Designing a minibinder against a bacterial VapC family toxin

The surface this binder covers combines stretches of helix with neighbouring loops, and presents nonpolar side chains, exposed backbone and several acidic groups. It belongs to a bacterial VapC family toxin from a type II toxin-antitoxin system.

Target sequence: MRILLDTHIVLWALADSPRLSARAREVLTDPANDCWVSSGSVWEIVIKVALGKHHLGFPLAQLEAAIAEAGFQSLDVTMRHALAVEYVKTPHADPFDRLLLAQCEVETLRLLTTDKSLSQLHVALAC

The starting design is a 65-residue minibinder that meets the target mainly through its first two helices.

Starting sequence: MKKLSKEQIKYIRGSAKFLFEKAKRKLEKKGIELSEEGYYYLAWEMVKRIFLVDFSFEEFLELLK

Here is the predicted structure of the unmutated complex.
């Protein structure tokens, strides 16, 4: 299955946080799944670290290496992805979530998320 | 061993556990089974690259206890 990771799922996986559900761990560690991290999520992490809202156990510059070592694929944000945000049906979701949903539609990915407002969407995998 | 903060140690432990499980499932799917120590050795190499730390395998195992 081709899966796009919600930003919090990325952070929790890299730290093996207890906030990562057993369902999410199963999805992330199943070798049949192809897991993707958006550069949009990387940008959100950079912002949150700069604001003092998140802490990494490693230098921020190592985030790409950590993603690669975890066996996740990187997904760039394209002009097509950015324009597709217009058609996202969840206007109350924050801009980062709306971008991830647009990328899921364009790239035919499922979004792994714990957000109850998103998990009811057809594109979402609830964990 | 260089002094590590409590926060760094927490992240090293978590990353090691996740990488251990992911490596094990990947190799088992290919019909390859390592010893528990063999999977920790793989995790140790990955952790060194992620965290930019230079500790021995023995020091790494002590951190996981």

All structures and outcomes here are computed, and none has been confirmed by experiment. Each step edits the running best, which at first is the starting design.

1. Q: Binder K29, in helix 1, rests against target P31, while I50, in helix 2, sits among target F58, A66 and E69. Does K29E/I50E raise predicted binding?

A: It doesn't; it lowers it sharply, and the starting design stays. The variant has no reliable placement on the target. A plausible cause is that E50 puts a negative charge in a largely nonpolar spot beside acidic target E69, although the effects of the two edits cannot be separated.

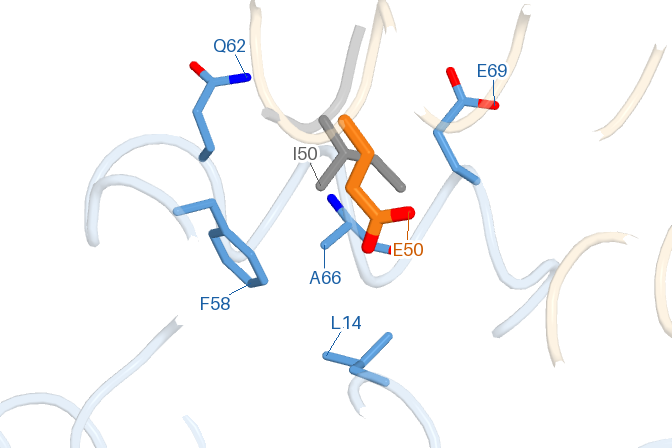
Binder I50E, overlaid on the earlier pose near target F58, A66 and E69, with the old side chain gray, the new one orange and target residues blue. Throughout, dashed lines are the polar contacts of just the one model drawn; the text counts only contacts that most of the models share.

2. Q: In binder helix 1, E21 touches target T29. Binder R25 forms a salt bridge with target E26, hydrogen-bonds to its backbone and to T29, and lies along T29, D30 and P31. How would binding shift with E21Y/R25Y?

A: It is predicted to weaken greatly, so both edits are dropped. No dependable bound arrangement emerges. Tyrosine cannot replace arginine's charge pairing, which may explain the loss, though the added bulk at position 21 could contribute.

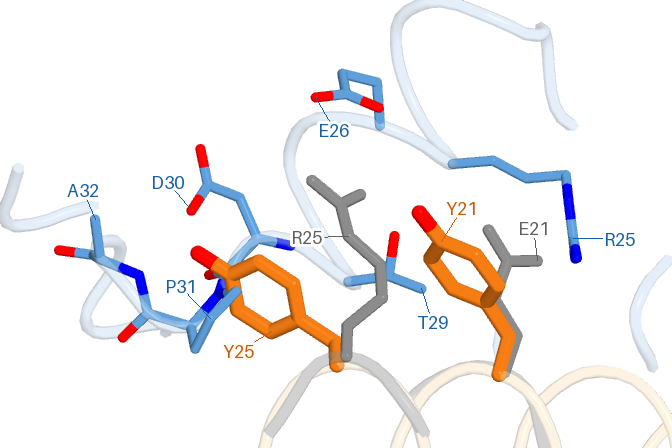
Binder E21Y/R25Y, overlaid on the earlier pose near target R25, E26, T29 and P31.

3. Q: Binder R49, in helix 2, makes a salt bridge with target E69 and a backbone hydrogen bond to target Q62. Is binding impaired by R49D?

A: Yes, severely in the prediction, and R49 stays. Where the variant would sit is uncertain. This lone edit swaps a long positive side chain for a short negative one, probably turning attraction to target E69 into repulsion.

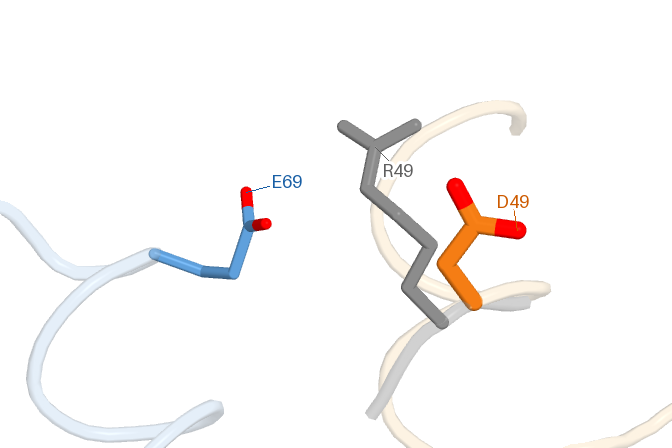
Binder R49D beside target E69.

4. Q: Assume K29Y is introduced alone, replacing the binder lysine that leans on target P31. Is binding predicted to drop?

A: No, it is predicted to rise, and K29Y joins the running best. Y29 meets the same proline. Aromatic rings often stack well on proline, so tyrosine probably offers a broader, firmer surface than flexible lysine does.

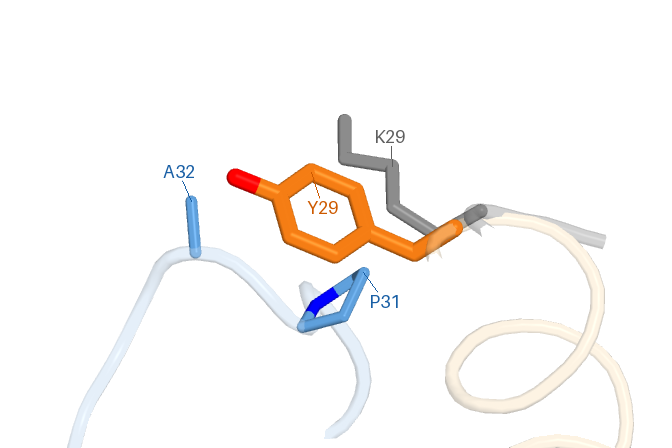
Binder K29Y with target P31 and A32.

5. Q: Binder Y11, in helix 1, nestles against target A15, L56 and G57. How does Y11D change binding?

A: It erodes predicted binding, so Y11 is kept. D11 hydrogen-bonds to target H55 and still touches G57, but no longer reaches A15 or L56. The polar contact apparently cannot repay the loss of the ring's packing.

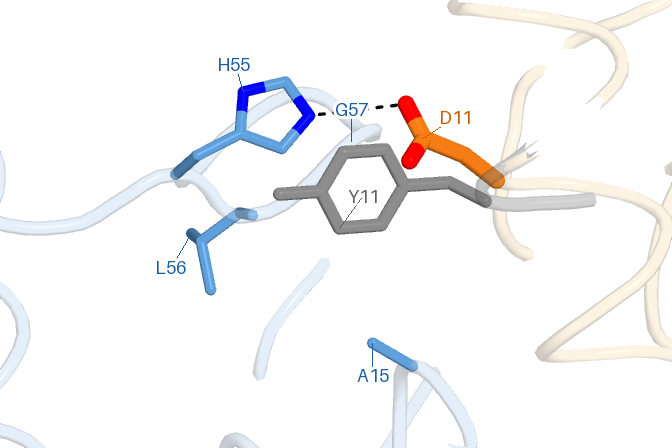
Binder Y11D with target A15, H55, L56 and G57.

6. Q: Binder F55 lies in a loop and has no lasting contact with the target. Does F55M raise binding?

A: It doesn't; computed binding is about flat, and the edit is not adopted. M55 makes no consistent contact either. Exchanging one nonpolar side chain for another away from the interface presumably changes little that the target encounters.

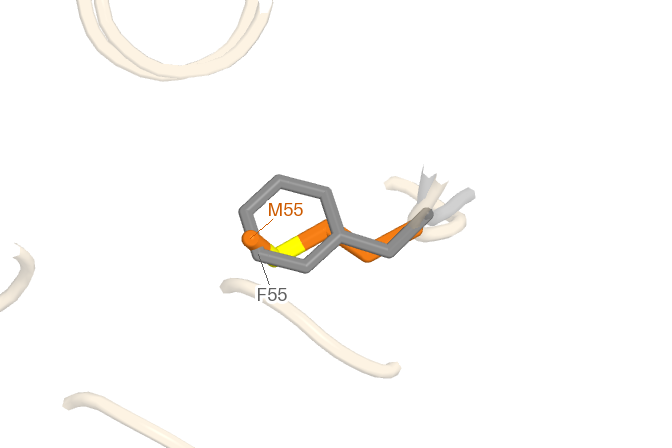
Binder F55M, with no target residue near enough to draw.

7. Q: Binder K22, in helix 1, hydrogen-bonds to the backbone of target L28 and lies against T29, A70, G71 and F72. How would binding shift if the binder took on K22L?

A: It is expected to weaken, and K22 remains. L22 touches only target A70. Binder F18 gains contact with A70, but binder L19, R25 and R49 lose their packing against target A70, P31 and E69, respectively. Lysine seems to supply both reach and a hydrogen-bonding tip, which the shorter, branched leucine lacks.

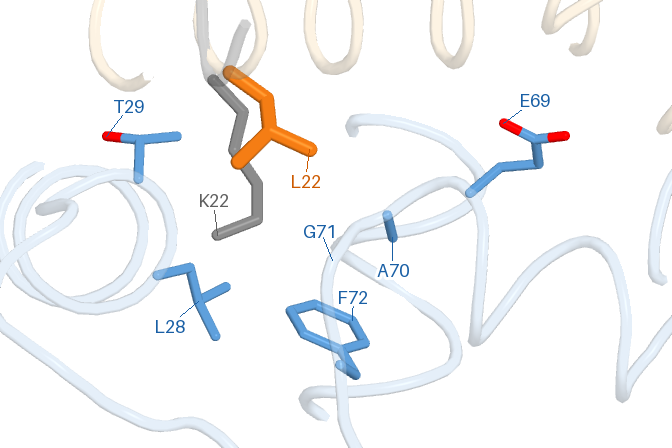
Binder K22L with target L28, T29, A70, G71 and F72.

8. Q: Binder S15, in helix 1, hydrogen-bonds to the backbone of target L14, much as K22 does to that of target L28. Is binding impaired by S15L/K22H?

A: Yes, predicted binding is badly impaired, and neither edit is kept. There is no trustworthy pose from which to read new contacts. Leucine lacks serine's hydroxyl and histidine lacks lysine's reach, so both backbone bonds may be lost, but either edit could dominate.

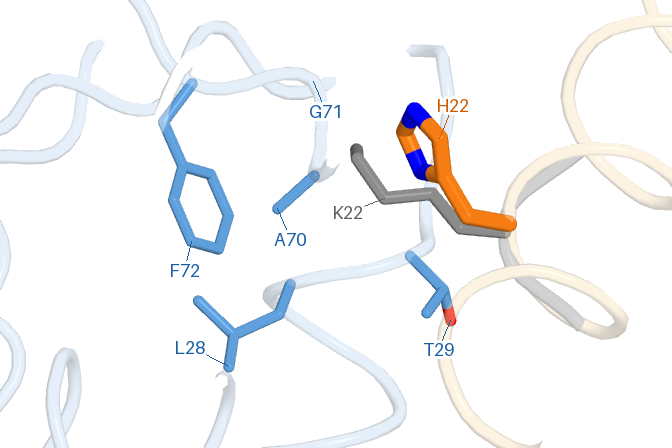
Binder K22H with target L28, T29, A70, G71 and F72.

9. Q: Binder F51, in helix 2, presses against target G57 and F58. Assuming F51Y is introduced, is binding predicted to drop?

A: No, it is predicted to rise, and the running best now carries K29Y/F51Y. Y51 keeps the same partners, while binder K17 comes close to the like charge of target R25. These contacts do not explain the gain. Perhaps the hydroxyl suits a partly exposed site while the ring preserves the packing.

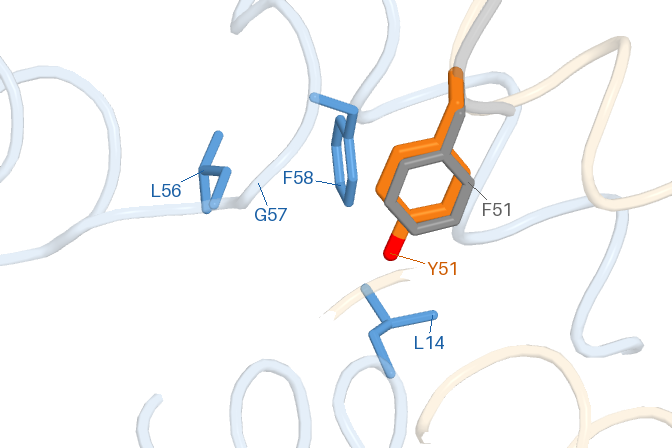
Binder F51Y with target L14, L56, G57 and F58.

10. Q: Binder K2 sits in the loop at the start of the chain, with no stable target partner. What does K2L do to binding?

A: It leaves modelled binding essentially as is, and the running best is unchanged. L2 finds no partner either. A more hydrophobic side chain is unlikely to help when it has no target surface to cover.

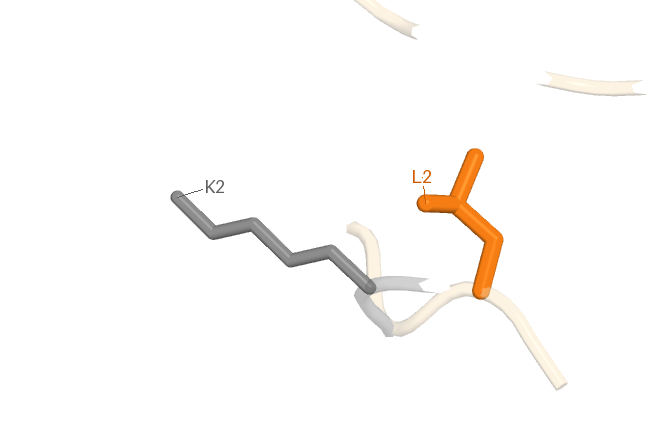
Binder K2L, with no target residue within drawing range.

11. Q: Binder R25 pairs with target E26, hydrogen-bonds to T29 and touches T29 and P31. Binder L52, in the loop after helix 2, rests on target Q62. Does R25D/L52G raise binding?

A: It doesn't; predicted binding falls steeply, and the pair is discarded. The variant finds no convincing position on the target. D25 would bring a negative charge toward target E26, while glycine removes a packing side chain and may loosen the loop. As in step 2, the result suggests that binder R25 matters without isolating it.

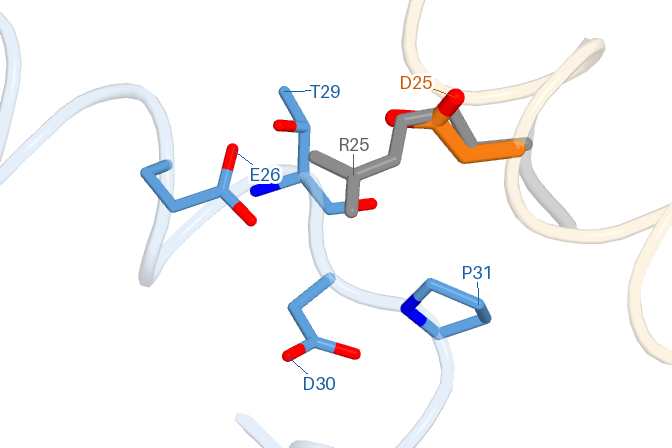
Binder R25D, overlaid on the earlier pose near target E26, T29, D30 and P31.

12. Q: In binder helix 1, Q8 has no persistent target contact, whereas Y11 now touches target A15, H55, L56 and G57 and hydrogen-bonds to the H55 backbone. How would binding shift with Q8K/Y11R?

A: It is predicted to weaken, so neither edit goes forward. K8 only grazes target G57. R11 retains the backbone bond but loses the packing, which suggests that a hydrogen bond alone cannot stand in for the ring. A contribution from K8 remains possible.

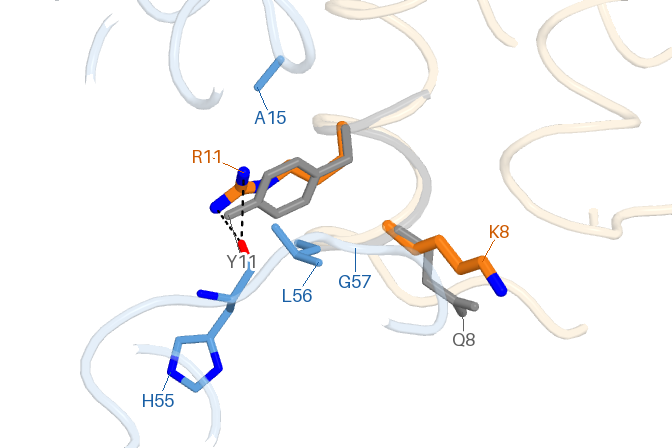
Binder Q8K/Y11R with target A15, H55, L56 and G57.

13. Q: Binder Y11 still spans target A15 and the H55 to G57 loop, bonding to the H55 backbone. Is binding impaired by Y11D now that the binder carries F51Y?

A: Yes, and this time the predicted loss is large, so Y11 stays. D11 touches only target G57, without the H55 bond it makes in step 5. That absence may explain the steeper fall, as may the backbone bond that tyrosine has to lose here. The cost of an edit can depend on the design it is made in.

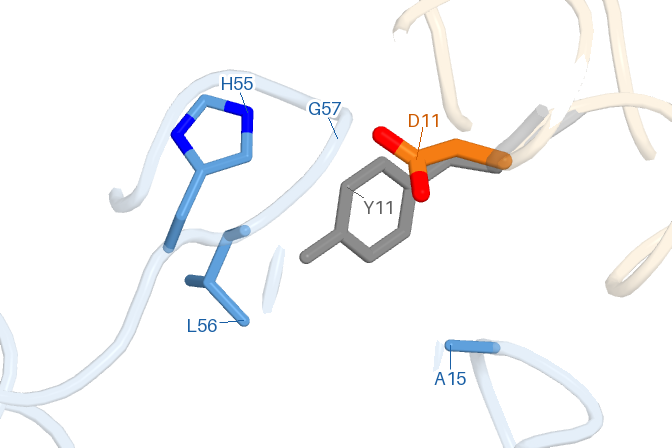
Binder Y11D beside target A15, H55, L56 and G57.

14. Q: Binder K17, in helix 1, lies against target D16 and forms a salt bridge with it, but is also near the positive target R25. Binder M46, in helix 2, touches target E69. If K17R/M46K is introduced, is binding predicted to drop?

A: No, it is predicted to rise, and both edits enter the running best. R17 keeps the D16 salt bridge, without the packing or the close approach to target R25. K46 still touches target E69 and adds a salt bridge to it and a hydrogen bond to its backbone, while binder L19 loses contact with target A70. Better charge matching is the likely reason, though neither edit can be credited alone.

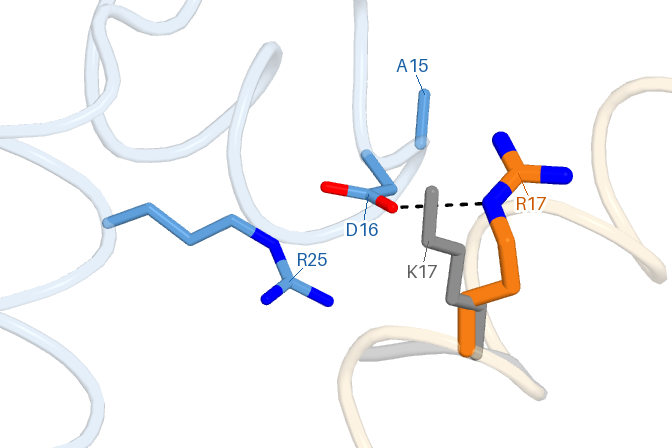
Binder K17R with target A15, D16 and R25.

15. Q: Binder K10, in helix 1, has no regular target partner. Its neighbour Y11 lies on target A15, L56 and G57 and bonds to the H55 backbone. Briefly, how does K10E/Y11D change binding?

A: It reduces computed binding, and the running best stands. E10 stays unengaged, while D11 touches target G57 and hydrogen-bonds to its backbone. Binder R17 gains a bond to the backbone of target D16 and F18 gains contact with D16, but K22 parts from target G71. As with the other replacements of Y11, the missing ring probably outweighs what is gained.

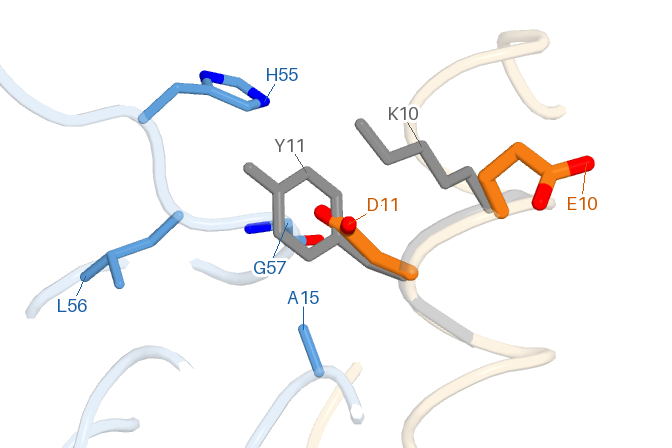
Binder K10E/Y11D with target A15, H55, L56 and G57.

16. Q: Binder E21 now forms a salt bridge with target R25 as well as touching target T29. Does E21V raise binding?

A: It doesn't; predicted binding is roughly level, and E21 is retained. V21 keeps the T29 contact but cannot form the bridge. Binder R17 settles against target D16, while K22 loses contact with target A70 and G71. The bridge may be worth little, as is common for charge pairs exposed to water, or the small changes may cancel.

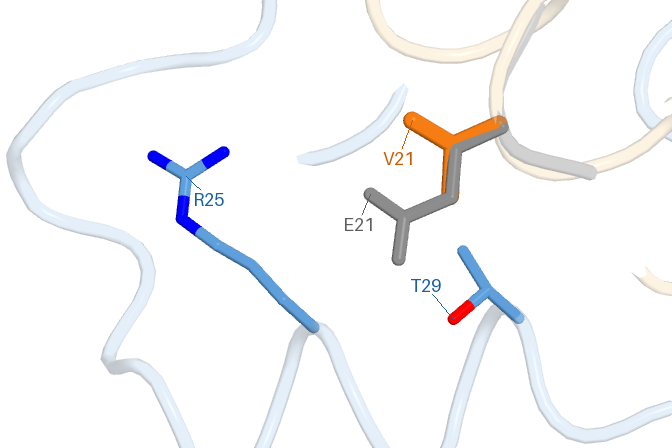
Binder E21V with target R25 and T29.

17. Q: Binder E33 occupies the loop after helix 1 and makes no sustained contact with the target. How would binding shift with E33N?

A: It is expected to stay about the same, and the edit is left out. N33 also has no steady partner, and binder K22 loses its contact with target G71. The charge at position 33 seems to matter little to this interface.

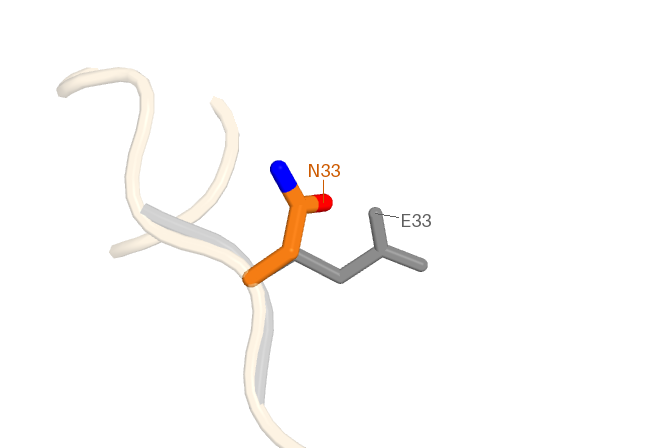
Binder E33N, with no target residue close enough to show.

The best design overall comes from step 14 and carries K17R/K29Y/M46K/F51Y. Its predicted binding is far better than that of the starting design, and its interface is modelled with confidence.

Final sequence: MKKLSKEQIKYIRGSARFLFEKAKRKLEYKGIELSEEGYYYLAWEKVKRIYLVDFSFEEFLELLK

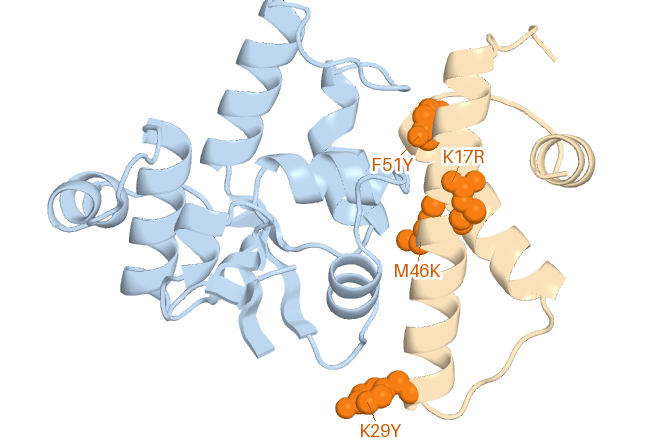
The whole final complex, with the target pale blue, the binder pale orange and side chains that differ from the start as orange spheres.

Along binder helix 1, the predictions favor aromatic rings at two separate sites: Y11 against target A15 and the H55 to G57 loop, and Y29 against target P31. Between them, they favor the long K22, whose tip reaches the backbone of target L28. Binder R25 at target E26 and T29, and the small, polar S15 at the target L14 backbone, also appear valuable, though both are changed only in paired edits. Binder F18 covers target A13, L28, T29 and F72, but is never varied.

Along helix 2, the predictions favor positive charge facing target E69, supplied by R49 and probably K46, which arrives together with R17 opposite target D16. Nearby, they favor tyrosine at binder position 51 against target G57 and F58, and are consistent with nonpolar side chains at 50 and at loop position 52.

The changes to avoid are acidic side chains facing target E69 or, less certainly, E26, charged replacements for the ring of binder Y11, and shorter substitutes for K22. The edits tried at binder positions 2, 21, 33 and 55 hardly move predicted binding. Overall, the predictions favor a binder that lays rings against this target's loops, hydrogen-bonds to its exposed backbone and meets its acidic groups with long, positive side chains.